An exposed protein surface that mixes arginines, loop backbone and a patch of hydrophobic side chains poses an awkward chemical problem. A binder has to cover the nonpolar part while replacing the hydrogen bonds to water that the polar groups give up. Here such a surface belonged to an anti-sigma factor antagonist, and the binder was an antibody Fv.

The target sequence: MPENHVRRGAAEQTGHGAAEARRAPGGATVLPLRGDIDLLTVPALAERLDALTACPSPDLVLDLRPVDFIDCAGLGVLCRARNRTLARRGRLRLVADSPCFLRMLRVTGLSGVFEVHRQLPAACR

The starting design: VH: QVQLVQSGAEVKKPGSSVKVSCKASGGTYSDSDISWVRQAPGQGLEYLGWIDADEDKTKYNEKFKGRVTITADKSTSTAYMELSSLRSEDTAVYYCARPDDDVVFISSIRYWGQGTMVTVSS VL: DVVMTQSPLSLPVTLGQPASISCRSSQSLVNKNGNNLLYWFQQRPGQSPRRLIYKGWLRDSGVPDRFSGSGSGTDFTLKISRVEAEDVGVYYCMQMFKFPHTFGQGTKLEIK

The predicted pose of the binder on its target:
């Protein structure tokens, strides 16, 4: 018999959200994101991004390459983090190489909003 | 890492044309735009125009309207700038420039070629 | 066209002392996303320009931290906290807010 699949249980089992943040040699904080970034997972991510952008002049890199899916709620939390960093004279960079994600940014009018890199900058490795 | 190599120096007579090439190497993509800028001897920088090699779109500084043509050959990663009806005041070093190789949604110039001296004298 | 005005045009500096270069634009360079589309370049004698600062204040990788950019809107400043011999050259601001993109006249930094 196939086992009963509970949506909440499946999301908890997939390891959604973020790996451990780390400090790069250049001073940026690198946060890899993975799994689904959507209405169910955004509240925890938003809390973490708020903490990471609370310092003066935050320097934050979000690595989105391991992300499987991101929806409008996910884009919203990224926009919030960007606005918080700008308000504090900080910097937000996204690392993304998925053609689907890059096209989504273009279609939603966000291509000019984010600084997007295809790979981690050398100083962040 | 990204290197832009331009064609060699040229000496031209007034009324003729010059075509300067700019070959990109060492980058991971050939779909970025190329800008052209010139610098008369002992003077400042002047923007000529721009090409989006991917969309095959150009824009030209109206100061040079009708005399500048910018093209690109994506198969060889080479851009070209041709300036016609040359005058003595066109004597300058001509530079090509491009944005970061890894940055998506291009917004600025970062890497410059070595420059090509074009001398217009009778 | 957006007019970019630099001052001073000539800047003799003693080694180890600070330097400051002003750049003013004829209109605001802030885009709808809150970014200042103002850039700083260094041109050493006999060399191509090199970008130092983008979006008004962000330092490119490999640029020494003695270089900093500040300002917003129409008034921008490039500062060098302690001038070194390798800093000799001409410094240009450039706007990319409106086509055609335009440069300031340049500031020639010399060691006295």
């Amino acid at each position: 018999m196939p086992e009963n699949h509970v949506r909440r249980g499946a999301a908890e089992q997939t390891g959604h959200g973020a790996a451990e943040a780390r400090r790069a040699p250049g001073g940026a904080t690198v946060l890899p994101l993975r799994g689904d970034i959507d209405l169910l997972t955004v509240p925890a991510l938003a809390e973490r991004l708020d903490a990471l952008t609370a310092c003066p002049s935050p320097d934050l890199v979000l690595d989105l390459r391991p992300v499987d899916f991101i929806d409008c709620a996910g884009l919203g939390v990224l926009c919030r983090a960007r606005n918080r960093t700008l308000a504090r004279r900080g910097r937000l960079r996204l690392v993304a190489d998925s053609p689907c994600f890059l096209r989504m940014l273009r279609v939603t009018g966000l291509s000019g909003v984010f600084e997007v890199h295809r790979q981690l900058p050398a100083a962040c490795r | 890492q990204v290197q832009l190599v331009q064609s060699g120096a040229e000496v031209k007579k007034p009324g003729s044309s010059v075509k300067v090439s700019c070959k990109a190497s060492g980058g991971t993509y050939s779909d970025s735009d190329i800008s052209w800028v010139r610098q008369a001897p002992g003077q400042g920088l002047e923007y000529l125009g721009w090409i989006d090699a991917d969309e095959d779109k150009t824009k030209y500084n109206e100061k040079f309207k009708g005399r500048v043509t910018i093209t690109a050959d994506k198969s060889t990663s080479t851009a070209y700038m041709e300036l016609s009806s040359l005058r003595s005041e066109d004597t300058a070093v001509y530079y090509c420039a491009r944005p970061d190789d890894d940055v998506v949604f291009i917004s600025s110039i970062r890497y410059w070629g070595q420059g090509t001296m074009v001398t217009v004298s009778s | 066209d957006v007019v970019m005005t630099q001052s001073p045009l000539s800047l003799p500096v003693t080694l180890g002392q600070p330097a400051s270069i002003s750049c003013r634009s004829s209109q605001s360079l802030v885009n709808k996303n809150g970014n200042n589309l103002l850039y700083w370049f260094q041109q050493r004698p006999g060399q191509s320009p090199r970008r130092l600062i983008y979006k008004g204040w962000l330092r490119d990788s490999g640029v020494p931290d003695r270089f900093s950019g500040s300002g917003s809107g129409t008034d921008f400043t490039l500062k060098i906290s302690r001038v070194e011999a390798e800093d000799v050259g001409v410094y240009y601001c450039m706007q990319m807010f409106k086509f055609p993109h335009t440069f300031g006249q340049g500031t020639k930094l010399e060691i006295k």

All structures and outcomes described here were predicted by computation, and none was measured in an experiment. Residues are numbered sequentially along each chain, not by an antibody scheme, and the binder's are marked heavy or light.

In the starting design, the first running best, CDR-H3 paired its backbone with target V116 and R118 and set side chains against target L102 and L105. The light chain met target R82, R89 to R91, G112 and V113.

The first step changed V to P at heavy position 104, in CDR-H3. The valine rested against target L102, V116 and R118 and made a main-chain hydrogen bond with V116. The variant was predicted to bind far more weakly and was set aside. It could not be placed reliably on the target, but proline lacks an amide hydrogen and may have broken the backbone pairing.

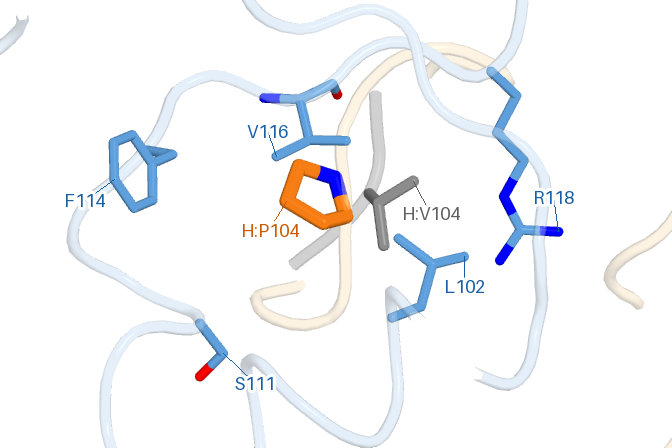
V to P at heavy position 104, with the old side chain in gray, the new one in orange, and target residues including L102, V116 and R118 in blue. Each close-up shows one of several predicted models, with close polar atoms joined by dashes; a bond that most other predictions lack is treated as absent in the text.

Step two changed Y to H at light position 54, a framework site where the tyrosine hydrogen-bonded to target R91. Predicted affinity decreased, so tyrosine stayed. No dependable pose emerged, though the shorter histidine plausibly fell short of the arginine.

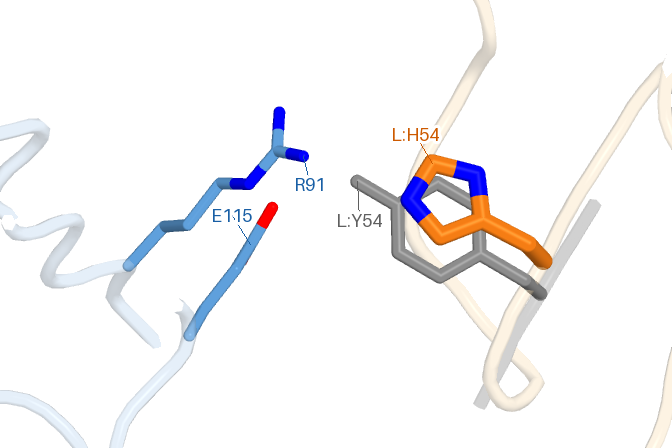
Y to H at light position 54, beside target R91 and E115.

In CDR-L2, light W57 lay against target R89 and G90, and step three changed W to Q at this position. The mutation came out behind in the prediction and was dropped. Its binding geometry was uncertain, leaving the loss of a broad aromatic face as one possible cause.

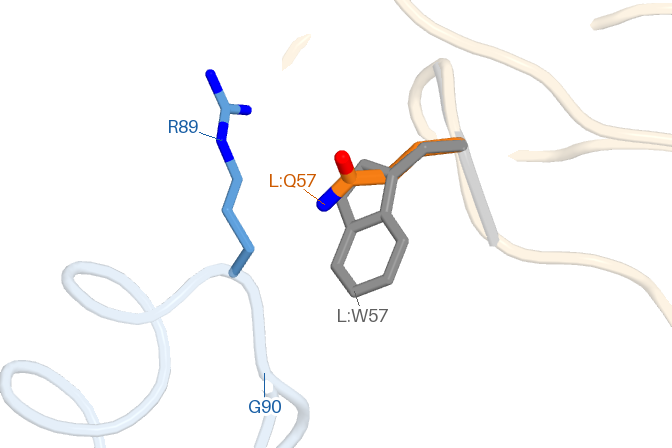
W to Q at light position 57, with the variant laid onto the earlier design's pose near target R89 and G90.

Step four replaced the same tryptophan over target R89 and G90, changing W to Y at light position 57. This design was predicted to bind far more tightly and became the running best. The tyrosine kept contact with R89 and added a hydrogen bond to the backbone of G90, while the backbone of heavy D101 gained one to target R118. A ring tipped with a hydroxyl probably suited this target loop because it could both cover an arginine and satisfy exposed backbone.

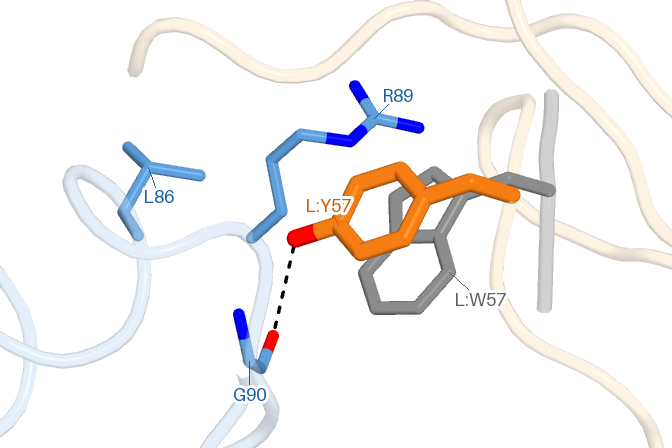
W to Y at light position 57, with target L86, R89 and G90.

Step five changed V to F at heavy position 103, where the CDR-H3 valine touched target H117. Predicted affinity decreased sharply, and valine was retained. The phenylalanine reached target E115 as well as H117, heavy D102 and V104 picked up contacts with H117, and light N35 bonded to target R82. However, heavy D101 lost its bond to target R118, and heavy D102 no longer lay against target Q119. The bulky ring may have shifted the loop, at a cost that the added contacts did not repay.

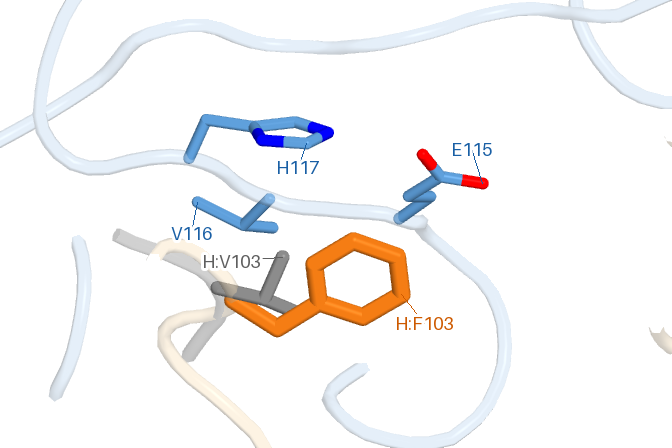
V to F at heavy position 103, next to target E115, V116 and H117.

Its neighbor, heavy D102, paired with the backbone of target R118 and both touched and hydrogen-bonded to target Q119. Step six changed D to I at position 102. The variant was predicted to bind much worse and was discarded. Its pose was unresolved, but isoleucine offered neither side-chain hydrogen bonding nor a negative charge, both likely useful on this arginine-rich surface.

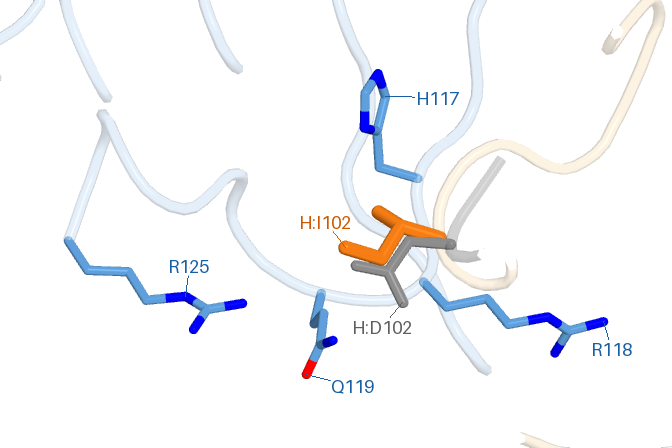
D to I at heavy position 102, with target H117, R118, Q119 and R125.

Step seven changed V to T at heavy position 104, whose valine still sat among target L102, V116 and R118. The mutation came out far behind in the prediction, leaving the running best unchanged. No trustworthy placement was found. Threonine has nearly the shape of valine and keeps the amide hydrogen, so the result suggested that this position needed a nonpolar side chain as well as a backbone able to pair.

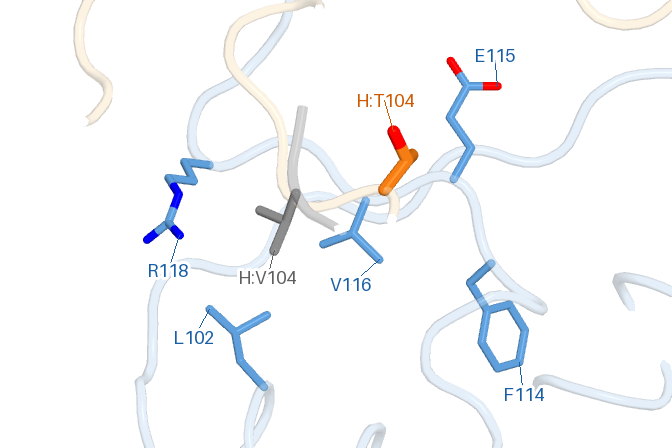
V to T at heavy position 104, among target residues including L102, V116 and R118.

Step eight changed S to L at heavy position 32, a CDR-H1 residue with no lasting contact with the target. Predicted affinity increased, and the leucine joined light Y57 in the running best. It made no persistent target contact either, but heavy D31 gained a salt bridge with target R118, and heavy D102 a hydrogen bond to target H117. The effect was presumably indirect, perhaps through the way the heavy loops settled against each other.

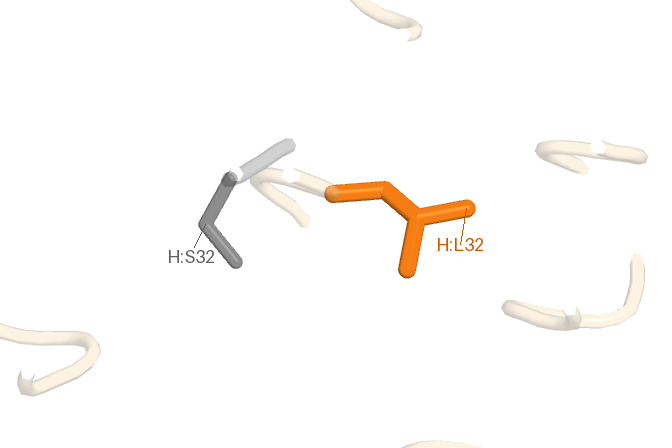
S to L at heavy position 32, with no target residue near enough to be drawn.

In step nine the mutation was F to P at heavy position 105, where the CDR-H3 ring nestled against target L102, L105, S111 and V116. Binding was predicted to be far weaker, so phenylalanine remained. The complex could not be modelled with confidence. Proline probably left much of the hydrophobic patch uncovered and may also have bent the loop.

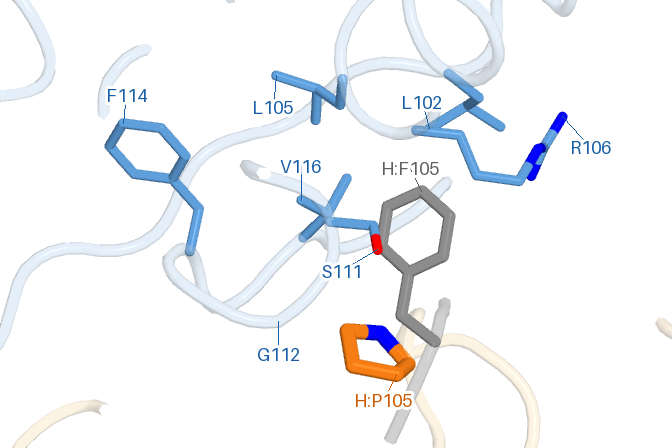
F to P at heavy position 105, facing target residues including L102, L105, S111 and V116.

Step ten changed V to N at heavy position 103, again replacing the valine that leaned on target H117. This variant was predicted to bind much worse and was not kept. The asparagine only grazed target V116, H117 and R118, and heavy D102 lost its packing against target Q119, as it had with phenylalanine. Together the two mutations suggested a need for a side chain both compact and nonpolar.

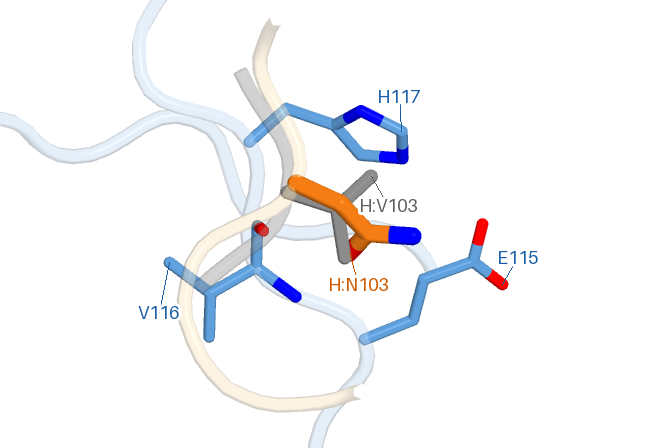
V to N at heavy position 103, alongside target E115, V116 and H117.

Step eleven changed Y to W at light position 57, now with heavy L32 present. The tyrosine covered target R89 and G90 and bonded to the G90 backbone. The reversal came out far behind in the prediction, and tyrosine stayed. Tryptophan touched the same residues without that hydrogen bond, and heavy D102 lost its bond to target H117. This supported the idea that the hydroxyl mattered more than ring size.

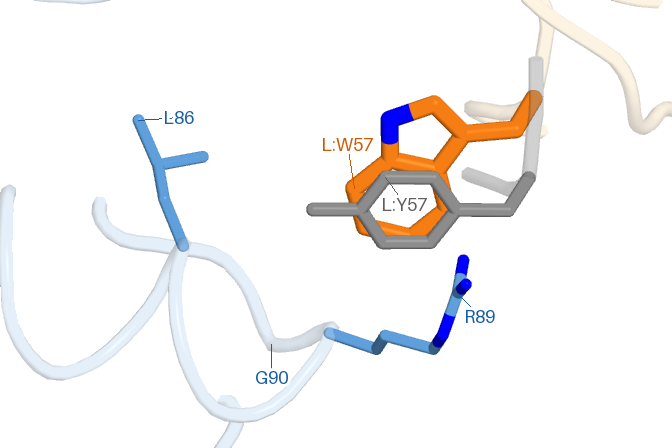
Y to W at light position 57, near target L86, R89 and G90.

Step twelve changed D to P at heavy position 101, a CDR-H3 residue that bonded to target R118 through its backbone. The design was predicted to bind more tightly and took over as the running best. Proline kept the bond, presumably through its carbonyl. Heavy D102 traded a hydrogen bond to target H117 for one to Q119, and heavy F105 lost contact with target V116. These exchanges did not clearly explain the gain, but proline may have stiffened the loop in a useful shape.

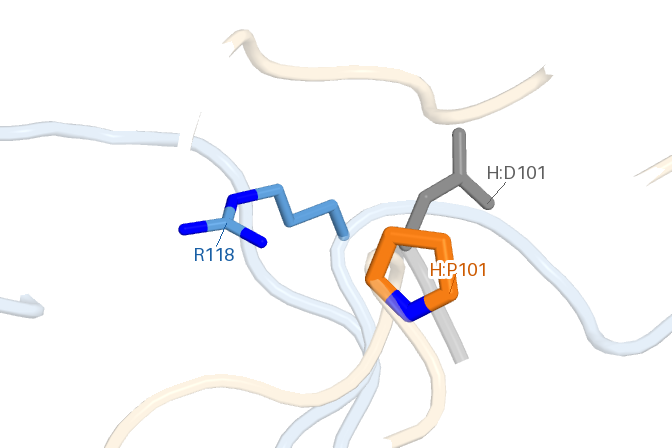
D to P at heavy position 101, beside target R118.

In CDR-L2, light R59 used its backbone to hydrogen-bond to target R91. Step thirteen changed R to K at position 59. Predicted affinity was about the same, and the running best stood. Lysine preserved the bond, as might be expected of a main-chain interaction, and heavy F105 regained contact with target V116.

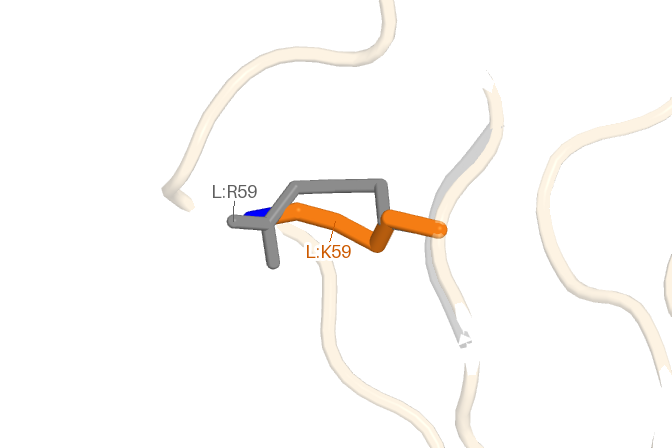
R to K at light position 59, with no target residue close enough to appear.

Step fourteen changed Y to Q at light position 57, replacing the tyrosine that lay on target R89 and G90 and bonded to the G90 backbone. The variant was predicted to bind more weakly and was left behind. Glutamine touched only R89, and the backbone of light G69 lost a hydrogen bond to that arginine. A flexible polar group apparently could not stand in for a hydroxyl held on a ring.

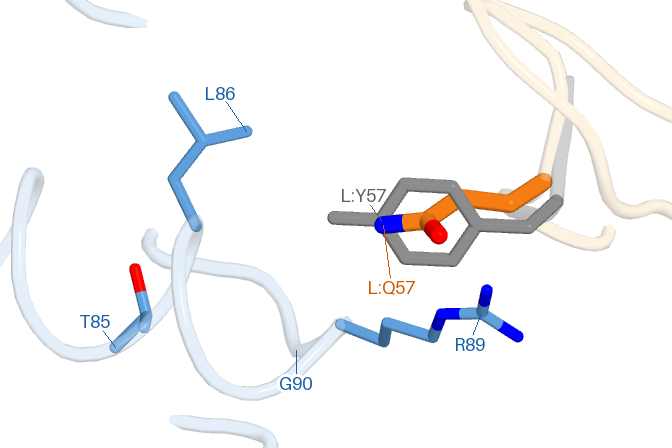
Y to Q at light position 57, with target T85, L86, R89 and G90.

Step fifteen changed Y to R at light position 54. By then the tyrosine hydrogen-bonded to target R91 and E115 and rested against E115. Predicted affinity decreased steeply, so the mutation was rejected. The arginine formed a salt bridge with E115 but brought its positive charge close to R91. Although heavy F105 again reached target V116, the backbone bonds from light R59 to target R91 and from light G69 to target R89 disappeared. Repulsion and the lost bonds probably outweighed the new ion pair.

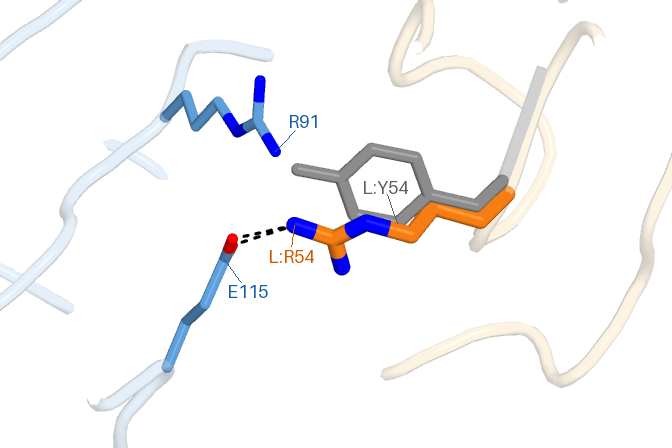
Y to R at light position 54, next to target R91 and E115.

Step sixteen changed R to Q at light position 59, whose backbone bonded to target R91. The variant came out roughly level in the prediction, and arginine was kept. The backbone bond survived, and heavy F105 recovered its contact with target V116. Since lysine had behaved alike, the charge at this position seemed to matter little.

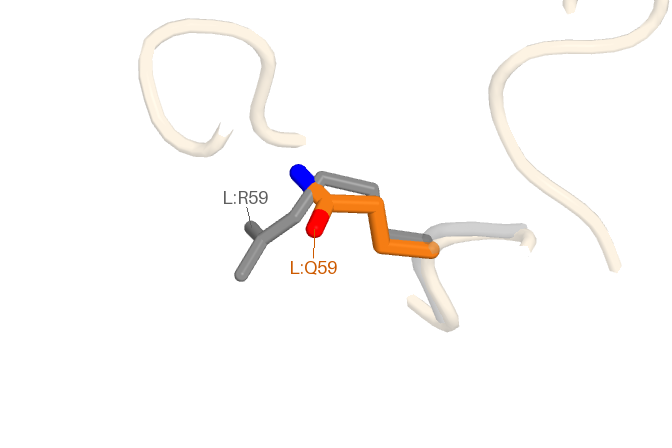
R to Q at light position 59, with no target residue within drawing range.

The best design overall carried W to Y at light position 57, S to L at heavy position 32 and D to P at heavy position 101. It was predicted to bind far more tightly than the start, and its interface was modelled with confidence.

Its sequence: VH: QVQLVQSGAEVKKPGSSVKVSCKASGGTYSDLDISWVRQAPGQGLEYLGWIDADEDKTKYNEKFKGRVTITADKSTSTAYMELSSLRSEDTAVYYCARPDPDVVFISSIRYWGQGTMVTVSS VL: DVVMTQSPLSLPVTLGQPASISCRSSQSLVNKNGNNLLYWFQQRPGQSPRRLIYKGYLRDSGVPDRFSGSGSGTDFTLKISRVEAEDVGVYYCMQMFKFPHTFGQGTKLEIK

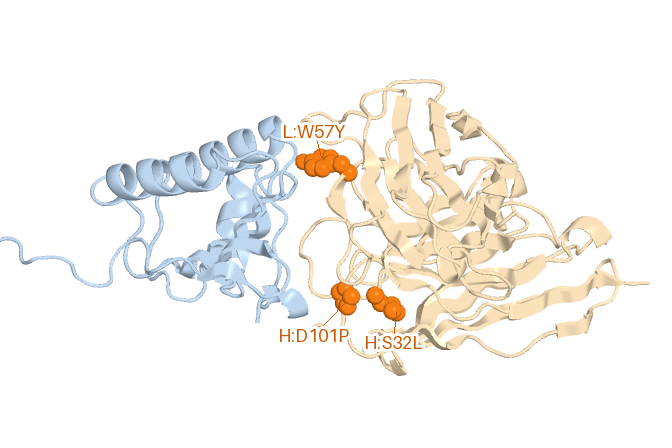
The whole final complex, with the target in pale blue, the binder in pale orange and the side chains that differ from the start as orange spheres.

Against this target, the predictions favored a CDR-H3 that paired its backbone with target V116 and R118. Along it they preferred aspartate at heavy 102 beside target Q119, compact nonpolar valines at heavy 103 and 104, and phenylalanine at heavy 105 over the leucine patch. Proline at heavy 101 and leucine at heavy 32 appeared to support this arrangement, with heavy D31 offering a negative charge to target R118.

On the light chain, the predictions favored tyrosines that combined packing with hydrogen bonding, at position 54 against target R91 and E115 and at position 57 against target R89 and G90. Light 59 accepted arginine, lysine or glutamine. The changes to avoid, by these predictions, were proline at heavy 104 or 105, polar side chains at heavy 103 or 104, a large ring at heavy 103, a hydrophobic replacement for heavy D102, and a positive side chain at light 54 next to target R91.